Researcher: The target is 5-formyltetrahydrofolate cyclo-ligase from Alphaproteobacteria, with this sequence: MKSAARQLARERRDGTDSGLGLRAAERLRAEIGAPNGHPIAAYLPIGSEIDPLPALRGWPVCLPVVEGRGQPLRFRLWEEGAPLAPGPFGTRHPERGVWVQPRYLVVPLLAFDRRCMRLGYGGGFYDRTLAMLRALHPVRAIGFAFAVQEVPVVPVEDTDAPLDAVVTEHETFRRR

The starting minibinder is: RYEYTERDREFIRENERFQREYRREKRRARRRGGRVTYKDFMRRNPEYQRFILELLRYAFRNNERRYRRQQ

Co-folded model of the target and the binder:
Amino acid sequence: MKSAARQLARERRDGTDSGLGLRAAERLRAEIGAPNGHPIAAYLPIGSEIDPLPALRGWPVCLPVVEGRGQPLRFRLWEEGAPLAPGPFGTRHPERGVWVQPRYLVVPLLAFDRRCMRLGYGGGFYDRTLAMLRALHPVRAIGFAFAVQEVPVVPVEDTDAPLDAVVTEHETFRRR
Amino acid sequence: RYEYTERDREFIRENERFQREYRREKRRARRRGGRVTYKDFMRRNPEYQRFILELLRYAFRNNERRYRRQQ
Repeated sequence: MKSAARQLARERRDGTDSGLGLRAAERLRAEIGAPNGHPIAAYLPIGSEIDPLPALRGWPVCLPVVEGRGQPLRFRLWEEGAPLAPGPFGTRHPERGVWVQPRYLVVPLLAFDRRCMRLGYGGGFYDRTLAMLRALHPVRAIGFAFAVQEVPVVPVEDTDAPLDAVVTEHETFRRR
Repeated sequence: RYEYTERDREFIRENERFQREYRREKRRARRRGGRVTYKDFMRRNPEYQRFILELLRYAFRNNERRYRRQQ
């Protein structure tokens, strides 16, 4: 079942050295380049997720808010240290802040392949979100992961939204 | 970036086989006025469930060996 597959992927990620995250952050910052004041959607790492926030220092950041099953994520501007409230799935989100529709997103994942397809956490939130945002404006969706999360192929559903790139501590994969 | 091994390519081909079967099942269901979601297909197909677990175990073991060599 997909739950068992996700559990196996999560266990592999859990064994990864935290020092690799800083090397990956350097690559992530380079891949984003110059956001020119546009806010960057990040995430607060849960469990063993690679932490994107060190890469984003000095740039405006927004965080996802889960509004309900079947709904895309919404994003609120957030400054480090500002109050957070608990949300579903072990998430936390800003209690206040301006709602934005980001053009840059750093996307968490359990596994990815060279097509920049990802195995997510099962809720379909980023798939719906990328579909919505891409209909409004150009979007750069960058997966952020440890290299050991690469697989030869991610099994995909019709509704899965590809990433534009995936950054790890070892390299950047870009969708052709 | 390493070159795909024959084992990697085998997993890619097998995934395509399952994906074709899923698309066929969706078409059959639609002709009968119904539908099959990906979750339905997975639930009914223990061979595919086992394949996905095998793929992930293989991939994660292979990646460890690959990145250890780059040290």

Modeller: Every structure and outcome here is a computed prediction, not a measurement.

Researcher: What does N15H, in the binder's first helix, do?

Modeller: It is predicted to destabilize the complex. Asn15 rests against the target's Val153, and the larger histidine also reaches Pro155. Farther away, however, the binder's Asn63 loses its hydrogen bond to the backbone of target Val148, which may outweigh the added packing. The starting design remains the baseline.

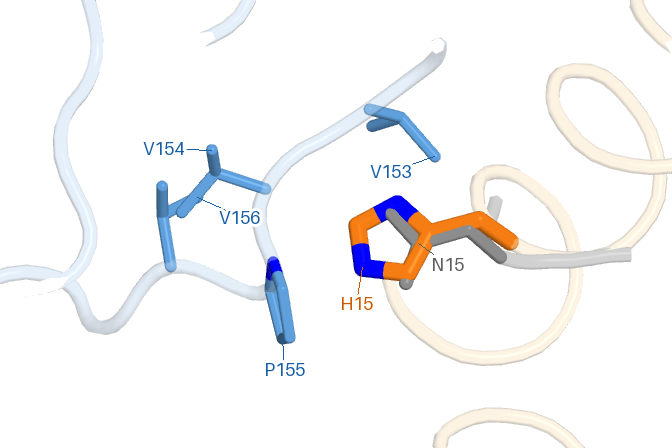
N15H beside target Val153 and Pro155, with the old side chain gray, the new one orange and target residues blue. In every panel, a dashed line is a polar contact in that particular model; the discussion ignores those that don't recur across predictions.

Researcher: And L53Q+R66Y, both in the third helix?

Modeller: The pair is predicted to destabilize the complex, leaving no reliable binding pose. Leu53 covers the target's Ala4 and Ala5, while Arg66 has no consistent partner. Polar glutamine probably suits those methyl groups poorly, though the trial cannot separate the edits. Neither is kept.

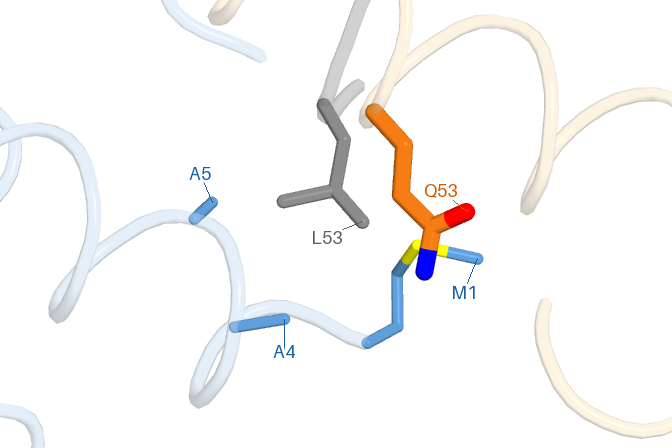
L53Q near target Met1, Ala4 and Ala5.

Researcher: What about A59V in the same helix?

Modeller: That is predicted to destabilize the complex severely, so it is dropped. Ala59 sits against the target's Val151, and with valine the binder has no dependable placement. The space may be too tight for a branched side chain, and valine also favors helices less than alanine does.

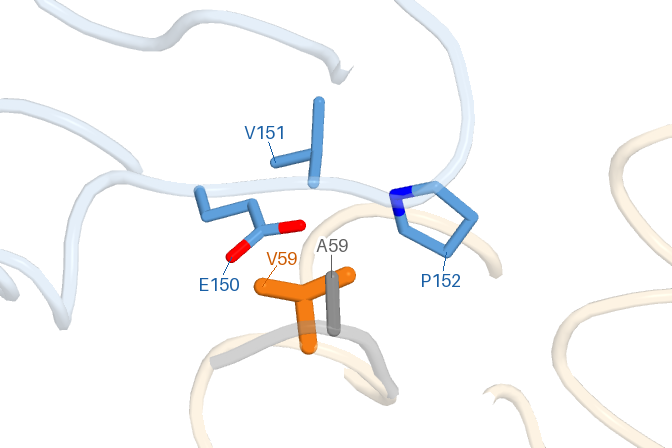
A59V beside target Glu150, Val151 and Pro152.

Researcher: How does L55M, one helical turn earlier, fare?

Modeller: It is predicted to stabilize the complex and becomes the baseline. Methionine lies against the same target residues as leucine, Pro152 and Val153. Elsewhere, the binder's Glu64 gains packing with target Arg12, and its Ile12 loses touch with Val153. A flexible, unbranched chain may fit this nonpolar loop better, but the contacts alone don't settle it.

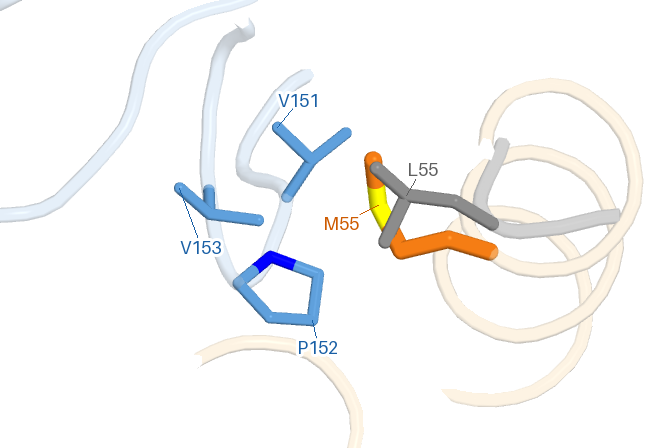
L55M against target Pro152 and Val153.

Researcher: What happens with R1Y+A59H?

Modeller: A large destabilization of the complex is predicted, with no trustworthy pose, and the baseline stands. The binder's Arg1 forms a salt bridge with target Glu171 and lies against Arg114 and Phe173. Tyrosine cannot supply that charge, while histidine adds bulk where Ala59 meets target Val151 and Pro152. Crowding would agree with A59V, but either edit could be responsible.

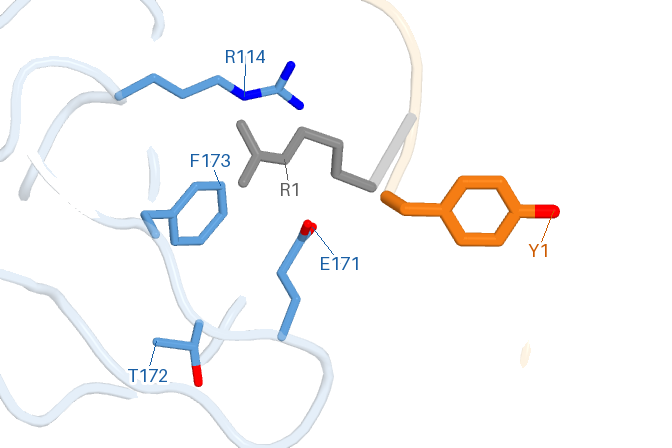
R1Y near target Arg114, Glu171 and Phe173.

Researcher: And Y2F, in the binder's opening loop?

Modeller: This one is predicted to stabilize the complex, and it is carried forward. Residue 2 hydrogen-bonds to target Arg114 through its backbone, so losing the hydroxyl leaves that bond intact. The only new contact puts the binder's Arg66 near the similarly charged Arg114, which doesn't explain the gain.

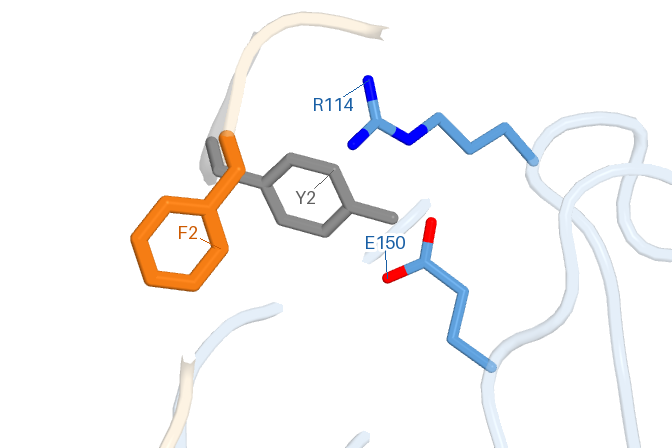
Y2F near target Arg114 and Glu150.

Researcher: Does D40E, in the second helix, matter?

Modeller: It is predicted to leave the stability of the complex about the same. Neither aspartate nor glutamate here makes lasting contact with the target, and the charge is unchanged. The baseline keeps Asp40.

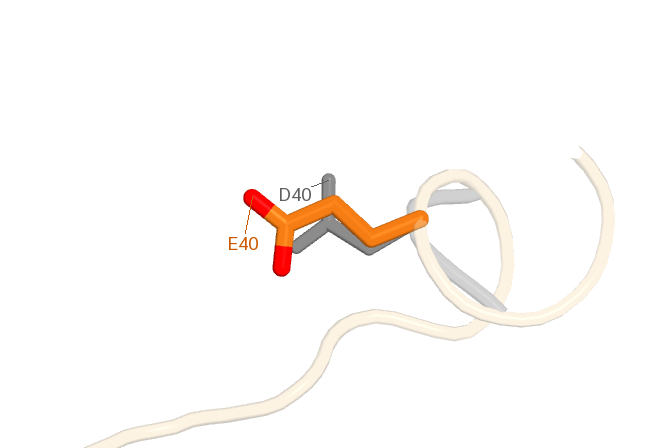
D40E, with no target residue close enough to draw.

Researcher: What comes of K26D+Y48L?

Modeller: Together they are predicted to destabilize the complex and are set aside. Lys26, in the binder's first helix, loses its salt bridge with target Asp158, although the binder's Arg23 picks up that partner. Leu48, in the third helix, loses tyrosine's glancing contact with target Pro155. Replacing a positive charge with a negative one near Asp158 is a plausible cost, but it isn't tested alone.

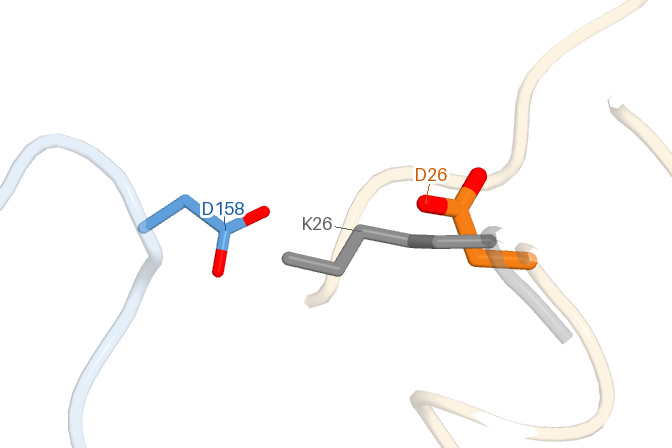
K26D near target Asp158.

Researcher: How about N63R in the third helix?

Modeller: Arginine there is predicted to destabilize the complex, so Asn63 stays. Asparagine hydrogen-bonds to the backbone of the target's Val148 and Glu150. Arginine trades those bonds for a salt bridge with Glu150 and comes close to the target's positive Arg114. A short amide that fits the backbone seems more valuable than a charge pair with repulsion nearby.

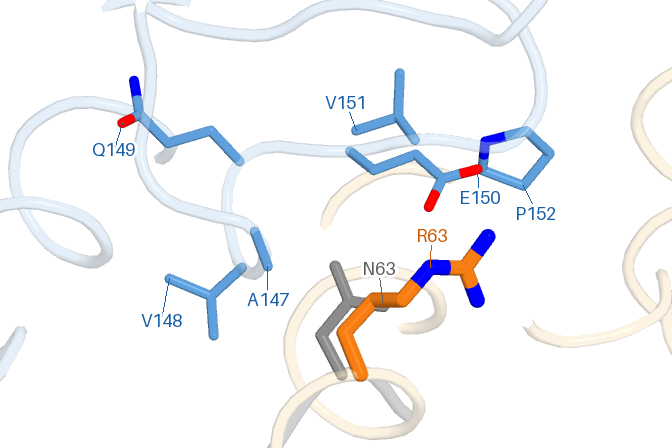
N63R beside target Val148, Gln149 and Glu150.

Researcher: And Y48F+L56S?

Modeller: The combination is predicted to destabilize the complex and isn't retained. Phe48 sits more firmly on target Pro155, but Ser56 gives up leucine's contacts with target Ala5 and Val151, meeting Leu8 and Arg12 instead. The binder's Leu53 also comes off Ala4 and Ala5. Small, polar serine probably leaves a hydrophobic patch underfilled, though the edits' effects are entangled.

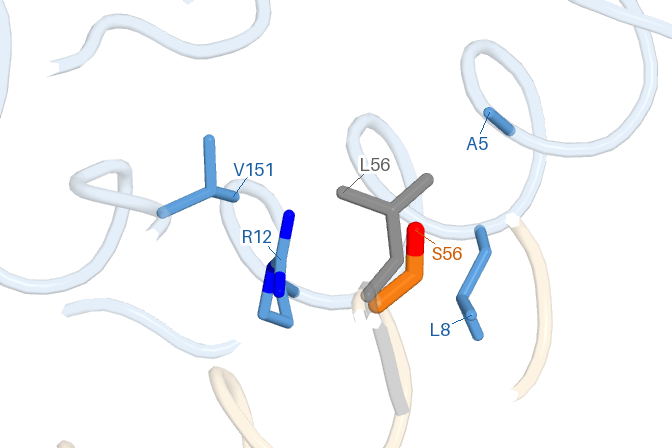
L56S among target Ala5, Leu8, Arg12 and Val151.

Researcher: What does N15H do now that the baseline carries Y2F+L55M?

Modeller: Again it is predicted to destabilize the complex, and it is discarded. Histidine adds target Pro155 to the Val153 contact, and the binder's Asn63 once more loses its bond to Val148. New hydrogen bonds from the binder's Tyr4 to target Arg114 and Glu150 apparently don't compensate.

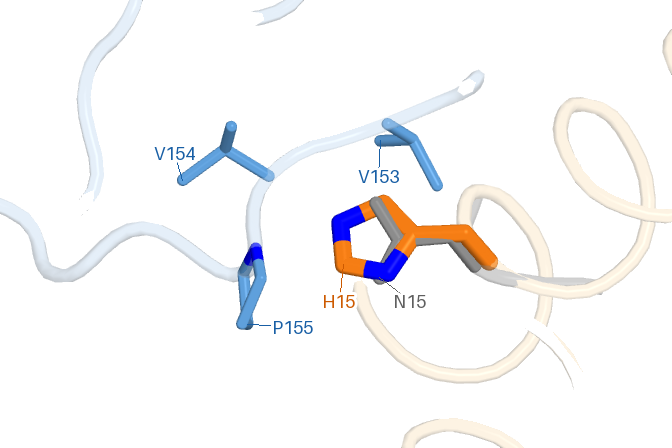
N15H near target Val153, Val154 and Pro155.

Researcher: What about E64Y, in the third helix?

Modeller: The prediction is that it destabilizes the complex, so Glu64 remains. In this baseline, glutamate only grazes target Arg12, and tyrosine does the same. The contacts say little, but losing a negative charge near that arginine could be the reason.

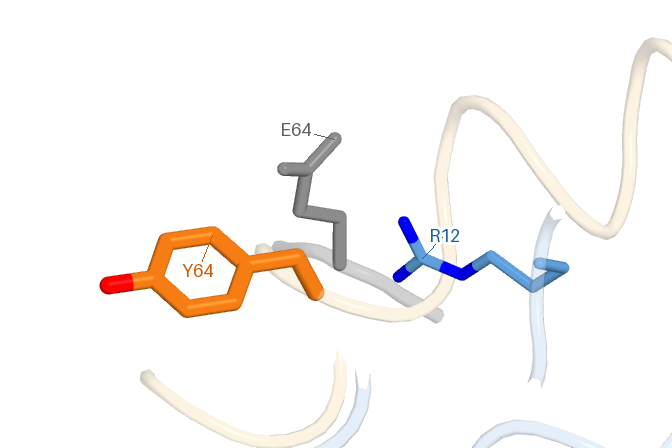
E64Y near target Arg12.

Researcher: How does L56F+Q70L turn out?

Modeller: It is predicted to stabilize the complex, and both edits join the baseline. Phe56 keeps leucine's contacts with target Ala5 and Val151 and extends to Ala111 and Leu119 in the target's strands. Gln70, near the binder's end, only brushes target Arg23, and Leu70 has no regular partner. The binder's Tyr4 gains hydrogen bonds to Arg114 and Glu150, while its Asn63 lets go of Val148. Fuller hydrophobic packing at 56 is the likeliest explanation, consistent with the serine trial, though neither edit is tried alone.

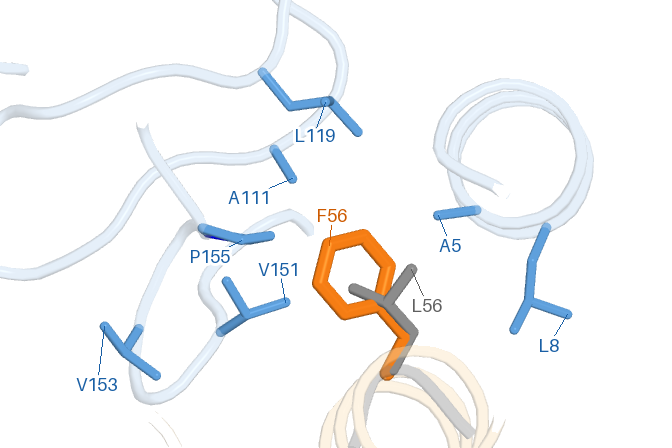
L56F among target Ala5, Ala111, Leu119 and Val151.

Researcher: And Y4R, in the opening loop?

Modeller: That edit is predicted to destabilize the complex and is left out. Tyr4 hydrogen-bonds to the target's Arg114, Glu150 and Val151 backbone, and rests on Arg114 and Pro152. Arginine retains only the packing with Arg114, bringing like charges together. Lost bonds and repulsion probably both contribute.

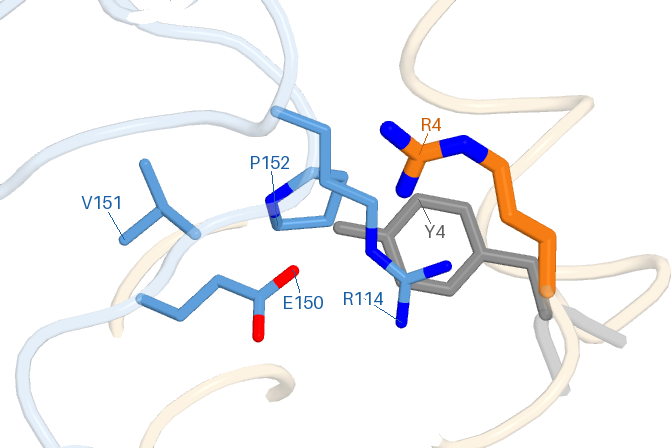
Y4R near target Arg114, Glu150, Val151 and Pro152.

Researcher: What does N15H do with L56F+Q70L in place?

Modeller: Here the complex is predicted to be about as stable as before, so Asn15 stays. Histidine touches target Val153 just as asparagine does, while the binder's Gln19 loses its hydrogen bond to the backbone of Val156. The bond from Asn63 to Val148 is already absent from this baseline, which might explain why the earlier penalty disappears.

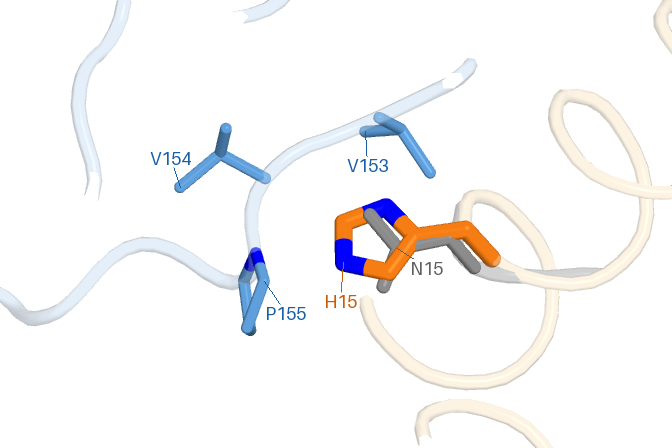
N15H alongside target Val153 and Pro155.

Researcher: Which design is best overall?

Modeller: The one carrying Y2F+L55M+L56F+Q70L. It is predicted to form a far more stable complex than the starting design, with a confidently modelled interface. Its sequence is: RFEYTERDREFIRENERFQREYRREKRRARRRGGRVTYKDFMRRNPEYQRFILEMFRYAFRNNERRYRRLQ

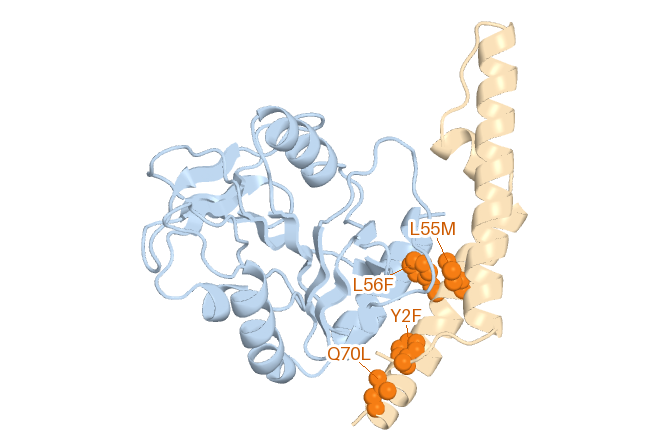
The whole final complex, with the target pale blue, the binder pale orange and side chains that differ from the start as orange spheres.

Researcher: So what does this target want from a binder?

Modeller: The predictions favor a hydrophobic face on the binder's third helix. Leu53 and Phe60 cover the target's first helix, Met55 lies on Pro152 and Val153, and Phe56 reaches from Ala5 and Val151 to Ala111 and Leu119. Position 56 seems to suit a large nonpolar side chain, whereas 59 appears to need one as small as alanine.

Around that face, they favor well-matched polar partners: Tyr4 for target Arg114 and Glu150, Asn63 for the Glu150 backbone, and probably Arg1 for Glu171, Lys26 for Asp158 and Glu64 for Arg12. Phenylalanine is preferred to tyrosine at binder position 2, for reasons the contacts don't reveal.

They argue against extra bulk at 59, arginine at 4 or 63 near the target's Arg114, and tyrosine at 64. Histidine at 15 is neutral at best. Polar residues at 53 or 56 and an acid at 26 also look unfavorable, although that evidence comes only from paired edits.